# Antibody design against a bacterial O-methyltransferase

Target, a bacterial O-methyltransferase: MDSLEASKAELEQFGTSIDLLFLDSERSEYPAWWNQIRRVLRPGGLLIVDNVISHQEEVAPFSALIDSEKGYTLSLVPVGKGELLAVKAQI

Starting antibody Fv, with heavy (HC) and light (LC) chains each numbered sequentially: VH: EVQLQQSGAELVRPGASVKLSCTTSGFNFTMYLMHWVKQRPEQGLEWIGRLDPFDGDAKYDPKFQGKATITVDTSSNTAYLHLSSLTSEDTAVYYCDGLNAFKYLQYWGPGTSVTVSS VL: DIVMTQSPSSLTVTTGEKVTMTCKSSQSLLNEDAGVNFLTWYQQKPGQSPKLLIYWASKRQSGVPDRFTGSGSGTDFTLSISGVQAEDLAVYYCQNRRSPPHTFGAGTKLELK

A model of the two together, with the target as the first chain:
Amino acid sequence: MDSLEASKAELEQFGTSIDLLFLDSERSEYPAWWNQIRRVLRPGGLLIVDNVISHQEEVAPFSALIDSEKGYTLSLVPVGKGELLAVKAQI
Amino acid sequence: EVQLQQSGAELVRPGASVKLSCTTSGFNFTMYLMHWVKQRPEQGLEWIGRLDPFDGDAKYDPKFQGKATITVDTSSNTAYLHLSSLTSEDTAVYYCDGLNAFKYLQYWGPGTSVTVSS
Amino acid sequence: DIVMTQSPSSLTVTTGEKVTMTCKSSQSLLNEDAGVNFLTWYQQKPGQSPKLLIYWASKRQSGVPDRFTGSGSGTDFTLSISGVQAEDLAVYYCQNRRSPPHTFGAGTKLELK
Repeated sequence: MDSLEASKAELEQFGTSIDLLFLDSERSEYPAWWNQIRRVLRPGGLLIVDNVISHQEEVAPFSALIDSEKGYTLSLVPVGKGELLAVKAQI
Repeated sequence: EVQLQQSGAELVRPGASVKLSCTTSGFNFTMYLMHWVKQRPEQGLEWIGRLDPFDGDAKYDPKFQGKATITVDTSSNTAYLHLSSLTSEDTAVYYCDGLNAFKYLQYWGPGTSVTVSS
Repeated sequence: DIVMTQSPSSLTVTTGEKVTMTCKSSQSLLNEDAGVNFLTWYQQKPGQSPKLLIYWASKRQSGVPDRFTGSGSGTDFTLSISGVQAEDLAVYYCQNRRSPPHTFGAGTKLELK
């Protein structure tokens, strides 16, 4: 299982090679990262966005973007500061 | 099932204070932002402010600064709106609503009528 | 503050007609990176609490009939009702959800002949 705790610059270094991507950075920037995020995740890969309950309004644009995308299943884990999970569909 | 229950109608004198309650059930209280909205008789909606129960962060429309204070009690899943120095302009129905920004789920209370009369 | 301007202030129509009302914001409600407009439409029937109809400018809330359509982007938004029914008698409000204060428009009152 290949995992990454990302910054934007680190995403550019990967092909479609990540099974688990953990975001714990500048939440307002995540929408701008979306094309790289979906490129690096393998089918069946998991995106985890940290601290989403504690920063709901800041994360809302990103969660709305993912919710509009085909091929992703979005789930909120309501423990601690909250984790948003997005699973990329397998083909 | 999600429910928001608001406290009963208030008849108060000018200069008094009032504390309105909004008790929620059927969802995780810390996952919803608690908003308050004012509606004067036969008029439109005015956003007062909201509080995030997770960390106590509150934001207000500037015109309600000093008039309204929003607080929560997470042990009872209850939000409160405190209105001070009441005048006839405060006569209105006050709604609470709970908003989860992720799935854009929103639930409204039935409103509490406040009448300020001499 | 973002000023929300709705027009017309009232409409009188016959059942079955198509109705269109507008909402204009003084600043853009679009998050360009996300491609999402933070504009919400509410329906308020007499004696009732407001009810969420449309969020993110064009997404219909669960249980809202498909005769309700939200459209527009940036500063100009439209709510349309195709084939108005008697139960659609209400005041319709738009609200800025882009940034606080989350201001409402003054409303459009829909009446039937």

All structures and effects on binding described here come from computation, and none is measured in an experiment.

1. Characterise the predicted binding outcome of HC A101P with LC N31Y, F38V and W56Y. Result: Greatly impaired binding. In the parent sequence, the backbone of HC A101 hydrogen-bonds to target Q56, LC N31 and F38 rest against target P61, and LC W56 against target A64. The variant has no reliable pose. Proline lacks a backbone NH and valine has less reach than phenylalanine, but no one edit can be blamed.

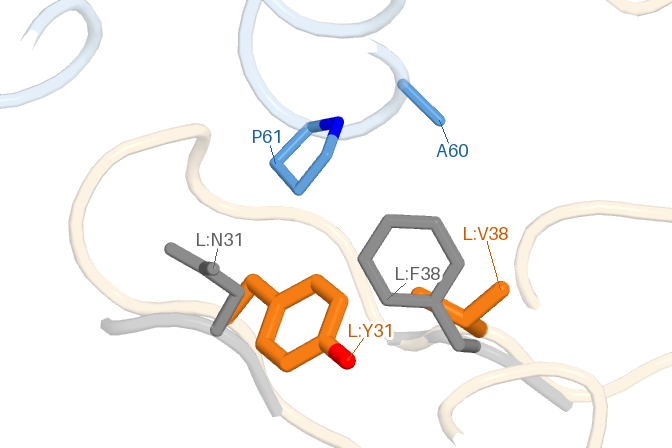
LC N31Y and F38V are overlaid on the earlier pose near target A60 and P61, with old side chains gray, new ones orange and target residues blue. Each close-up shows one of several predicted models, with close polar atoms joined by dashes; some don't hold up in repeat predictions, and the text doesn't count them.

2. Would the HC N28I variant be preferred over the parent sequence for engaging the target? Result: No; neither is predicted to bind better. The asparagine only grazes target P78, and isoleucine finds no lasting contact, so this position seems peripheral. HC F102 also loses contact with target V59, at no apparent cost.

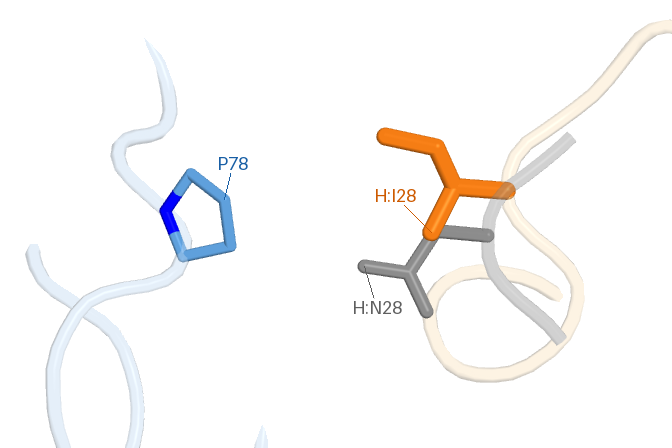
HC N28I is shown with target P78.

3. Does combining HC M31T, L33N and F102R with LC F38W compromise predicted binding? Result: Yes, severely. In the parent sequence, HC M31 lies against target L76 and P78, HC L33 against target E57, and LC F38 against target P61. HC F102 nestles among target V52, Q56, V59 and L76. Putting a charge in that largely nonpolar pocket is a plausible cause, though the edits are not separated and the variant's pose is uncertain.

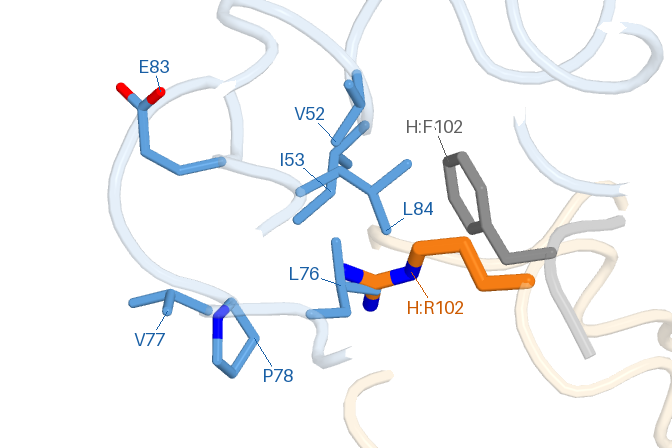
HC F102R is overlaid on the earlier pose near target V52, I53, L76 and P78.

4. Is it correct to say that a variant with HC D55A, N100M and F102Y plus LC F38Y outperforms the parent sequence? Result: Incorrect; it is predicted to underperform. HC D55 only brushes target S54, and HC N100 target Q56 and L76. The other two edits add hydroxyls to rings that sit in the target L76 pocket and on target P61. With no dependable pose, contacts cannot explain the loss.

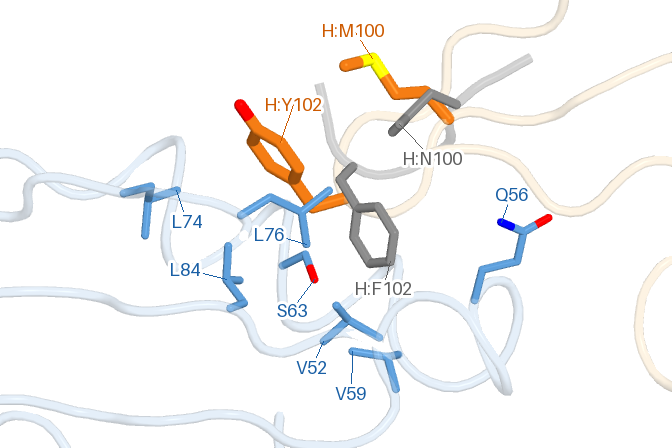
HC F102Y and N100M are shown with target V52, Q56, V59 and L76.

5. What is the predicted binding outcome of LC V36F? Result: Impaired binding. The valine in CDR-L1 sits against A64 on a target helix, and the variant cannot be placed with confidence. A phenyl ring may be too bulky for this spot.

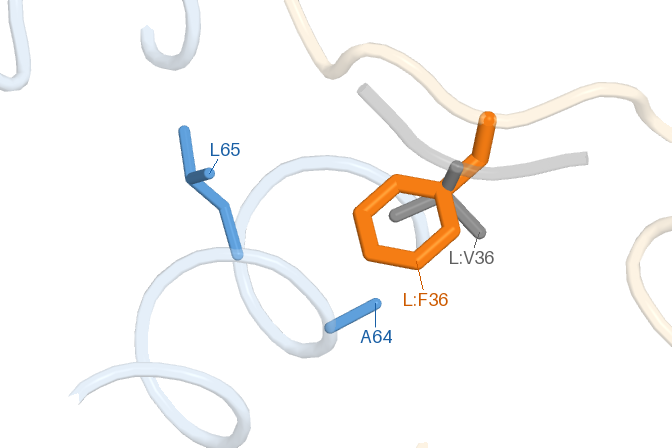
LC V36F is shown with target A64 and L65.

6. Would the LC D33G variant be preferred for engaging the target? Result: Yes, it is predicted to bind better, and it becomes the parent sequence. Aspartate presses on target P31 and A32, whereas glycine hardly reaches them, and the pose shifts. HC D55 gains a salt bridge to target K81, and HC L99 and A101 meet target E57. In exchange, HC L33 and the HC R50 salt bridge leave E57, and HC F54 leaves target I53. Removing a charge from beside nonpolar residues may let the antibody settle more comfortably.

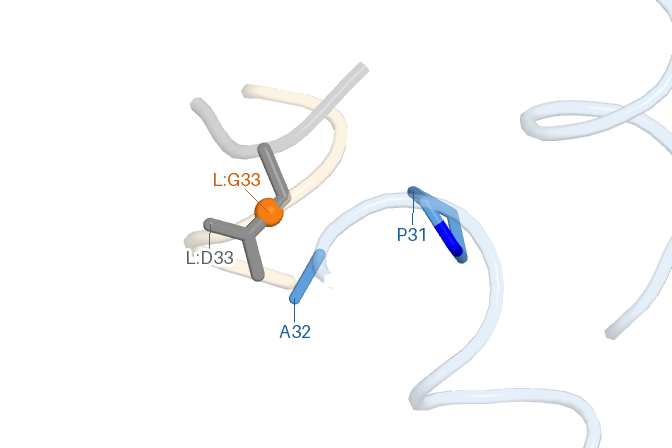
LC D33G is shown with target P31 and A32.

7. Does HC F54Y compromise predicted binding? Result: No, it roughly matches the parent sequence, which is retained. Either ring in CDR-H2 lies against G80 and K81 in a target loop. The added hydroxyl finds no hydrogen-bond partner on the target in this setting.

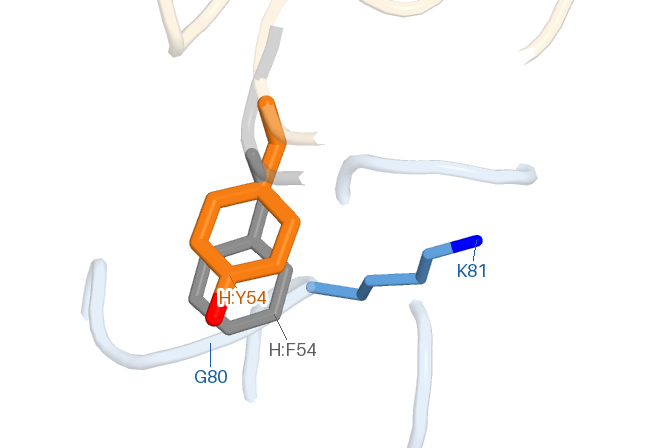
HC F54Y is shown with target G80 and K81.

8. Is it correct to say that the LC R97Y variant outperforms the parent sequence? Result: Incorrect; it is predicted to underperform by a wide margin. In CDR-L3, R97 lies along target E57 and forms a salt bridge with it. Neutral tyrosine cannot supply that pairing, and no trustworthy pose emerges. This single edit suggests that the positive charge matters greatly.

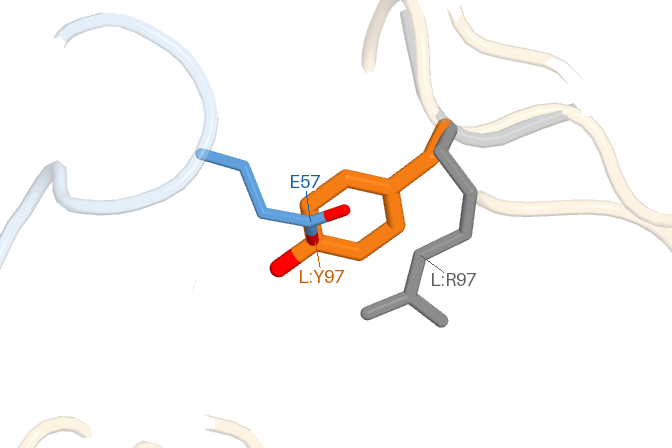
LC R97Y is overlaid on the earlier pose beside target E57.

9. Characterise the predicted binding outcome of LC N31R. Result: Essentially unchanged binding, so the parent sequence stays. Asparagine hydrogen-bonds to the backbone of target S28, and arginine both bonds to and leans on the same residue. LC G33 gains a backbone hydrogen bond with target A32, and LC A34 reaches target P61. These additions bring no clear advantage, perhaps because ordering a long, flexible side chain has a cost.

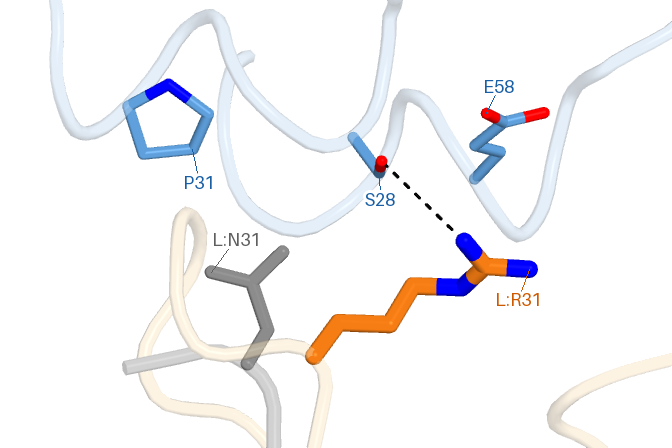
LC N31R is shown with target S28, P31 and E58.

10. Would the HC D52E variant be preferred for engaging the target? Result: Yes, it is predicted to bind better, and the edit is carried forward. Both acids rest against target S54, with glutamate keeping the charge and adding one methylene. The contacts do not account for the gain.

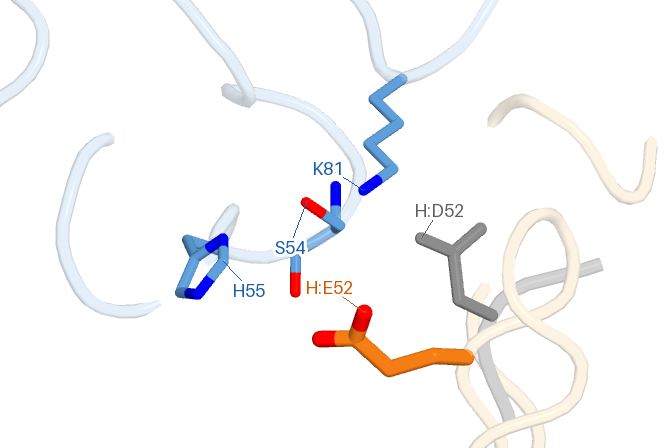
HC D52E is shown with target S54, H55 and K81.

11. Does combining HC R50L and A101F with LC V36I and F38L compromise predicted binding? Result: Yes, it does. HC 50 loses its faint contact with target S54, while HC F101 keeps the alanine's contacts with target Q56 and E57. LC I36 stays on target P61, but LC L38 scarcely reaches it. Other HC residues gain target I53 and S54, while HC M31 leaves target L76 and P78 and HC L99 leaves target E57. Thinner coverage of these surfaces may explain the decline, though no edit is isolated.

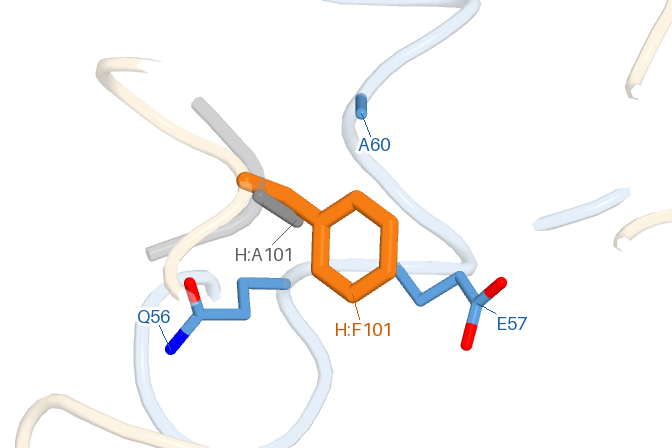
HC A101F is shown with target Q56, E57 and A60.

12. Is it correct to say that the HC F102I variant outperforms the parent sequence? Result: Incorrect; it is predicted to underperform. Phenylalanine spans target V52, Q56, V59, A60, S63 and L76, while isoleucine misses V52 and A60. The pose shifts: HC L33 and R50 replace HC L99 and A101 at target E57, HC M31 gains target I53, and LC N31 loses its bond to target S28. Hydrophobicity alone seems insufficient here, as the pocket appears to need a broad ring.

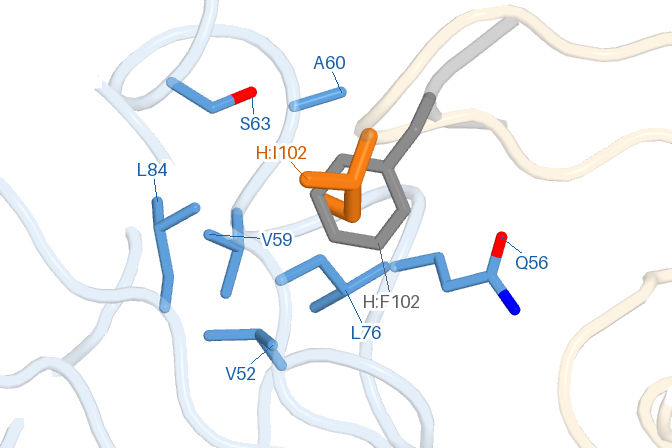
HC F102I is shown with target V52, Q56, V59, A60, S63 and L76.

13. What is the predicted binding outcome of HC E52V, F54Y, L99F and F102Y together? Result: Improved binding, and all four enter the parent sequence. HC V52 stays on target S54 and HC F99 on target E57. HC Y54 extends its reach to target I53 and P78 and hydrogen-bonds to the target backbone at P78, V79 and G80. HC Y102 keeps the pocket contacts and adds a bond to the backbone of target V52, while HC M31 trades target P78 for I53. The new hydrogen bonds may help, but credit belongs to the set: F54Y alone makes no difference in round 7, and F102Y is part of a losing combination in round 4.

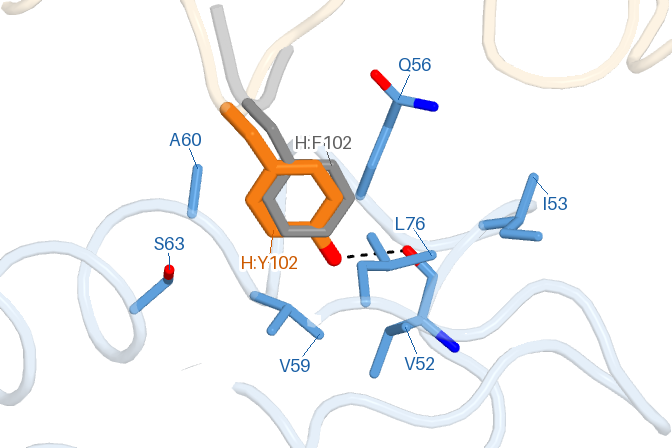
HC F102Y is shown with target V52, I53, Q56, V59 and L76.

14. Would a variant with HC Y54Q, D55F and Y102F plus LC R97K be preferred? Result: No, the parent sequence is predicted to bind better. HC Q54 keeps only the bond to the backbone of target P78, although HC F55 now covers target I53, G80 and K81. HC F102 fills the pocket but drops the bond to target V52, and LC K97 preserves the salt bridge to target E57. The lost hydrogen bonds are a likely, though unproven, cause.

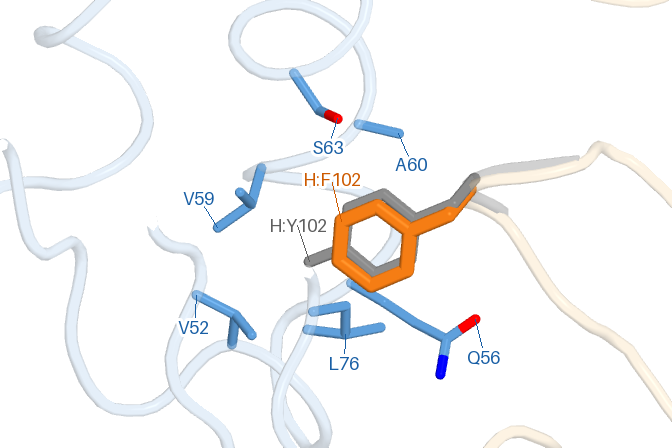
HC Y102F is shown with target V52, Q56, V59, A60, S63 and L76.

15. Does combining HC Y54W, N100T and Y104R with LC F38S compromise predicted binding? Result: Yes, heavily, and the variant lacks a credible pose. Tryptophan has no hydroxyl to offer the target loop at P78 to G80, and serine is probably too small to replace the LC F38 ring on target E57 and P61. In the parent sequence, HC Y104 hydrogen-bonds to E57, and HC N100 just skims target Q56. The blame cannot be divided among the edits.

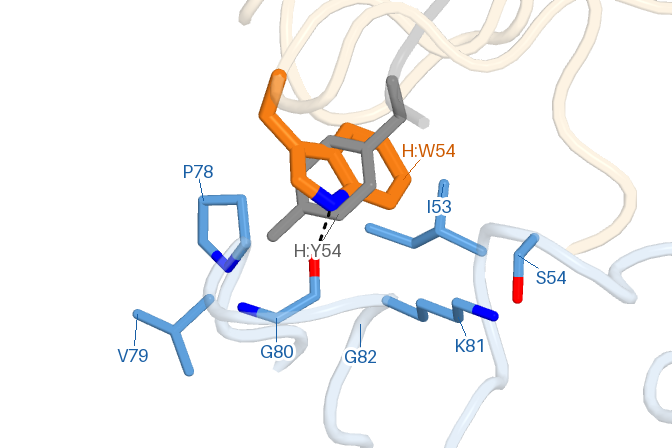
HC Y54W is shown with target I53, S54 and the loop from P78 to G82.

16. Is it correct to say that a variant with HC M31F, L33G and Y54L plus LC G33L outperforms the parent sequence? Result: Incorrect; it is predicted to underperform. HC F31 touches target L76 and P78 but loses target I53 and the backbone bond to target Q56, which HC G33 hardly reaches. HC L54 keeps most of the tyrosine's packing but none of its hydrogen bonds. LC L33 meets target E29 and A32, and HC V52, D55 and D57 gain target I53, K81 and S54, respectively. The added packing apparently fails to offset the losses.

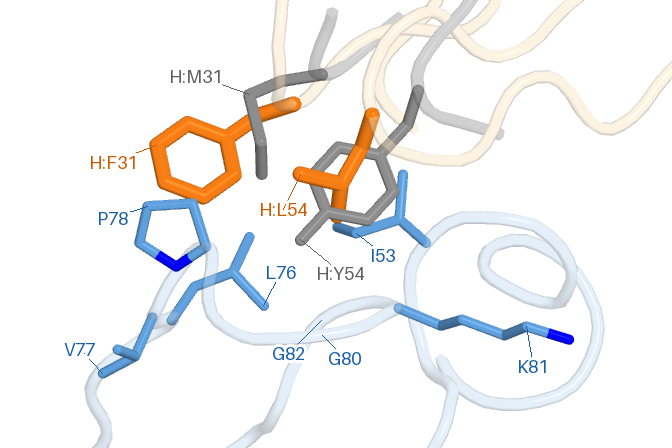
HC Y54L and M31F are shown with target I53, L76, P78, G80 and K81.

17. Characterise the predicted binding outcome of HC L33F. Result: Impaired binding. Leucine rests on target Q56. Phenylalanine keeps that contact and adds target S54, but HC V52 loses its own contact with S54. The larger ring may be crowding its neighbour.

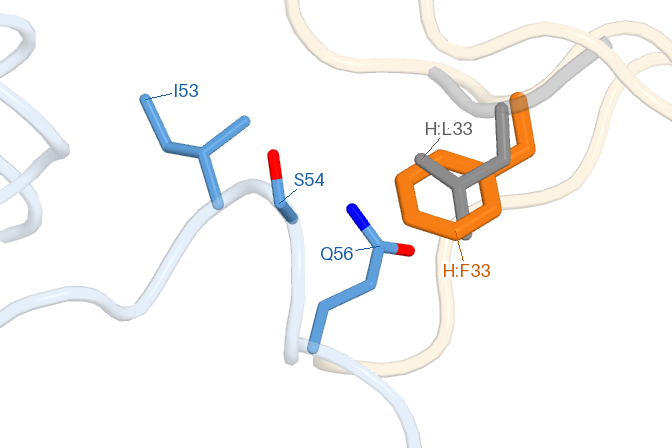
HC L33F is shown with target I53, S54 and Q56.

The best design overall comes from round 13 and carries LC D33G with HC D52V (by way of glutamate), F54Y, L99F and F102Y. It has a confidently modelled interface and is predicted to bind far better than the starting antibody.

Final sequence: VH: EVQLQQSGAELVRPGASVKLSCTTSGFNFTMYLMHWVKQRPEQGLEWIGRLVPYDGDAKYDPKFQGKATITVDTSSNTAYLHLSSLTSEDTAVYYCDGFNAYKYLQYWGPGTSVTVSS VL: DIVMTQSPSSLTVTTGEKVTMTCKSSQSLLNEGAGVNFLTWYQQKPGQSPKLLIYWASKRQSGVPDRFTGSGSGTDFTLSISGVQAEDLAVYYCQNRRSPPHTFGAGTKLELK

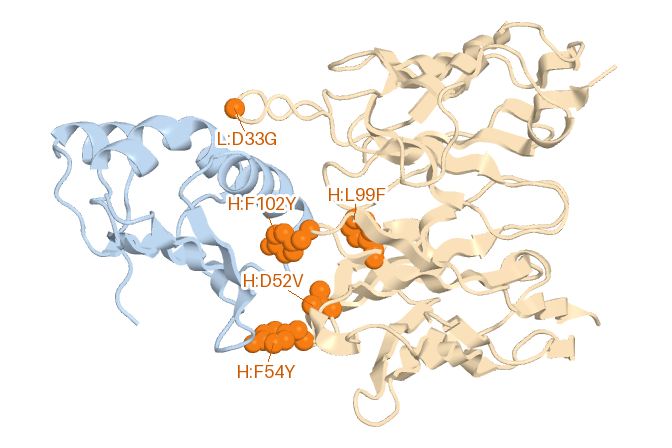
The final complex is shown with the target pale blue, the antibody pale orange and side chains that differ from the start as orange spheres.

For this target, the predictions favor an aromatic ring at HC 102, filling the pocket around target V52, V59 and L76, and a positive charge at LC 97, paired with target E57. Tyrosines at HC 54 and 102 add hydrogen bonds to the target backbone, though their benefit appears only in combination with HC V52 and F99. HC F99 and Y104 also engage target E57, while the backbones of HC M31 and A101 hold target Q56. LC V36, F38 and W56 cover the target helix around P61, and glycine is favored over aspartate at LC 33.

The predictions disfavor bulky rings at HC 33 and LC 36, a smaller aliphatic residue at HC 102, and loss of the charge at LC 97. Replacing LC F38 also looks risky, although it is only tested alongside other edits. Extra contacts are no guarantee of a predicted gain, especially when they displace existing ones.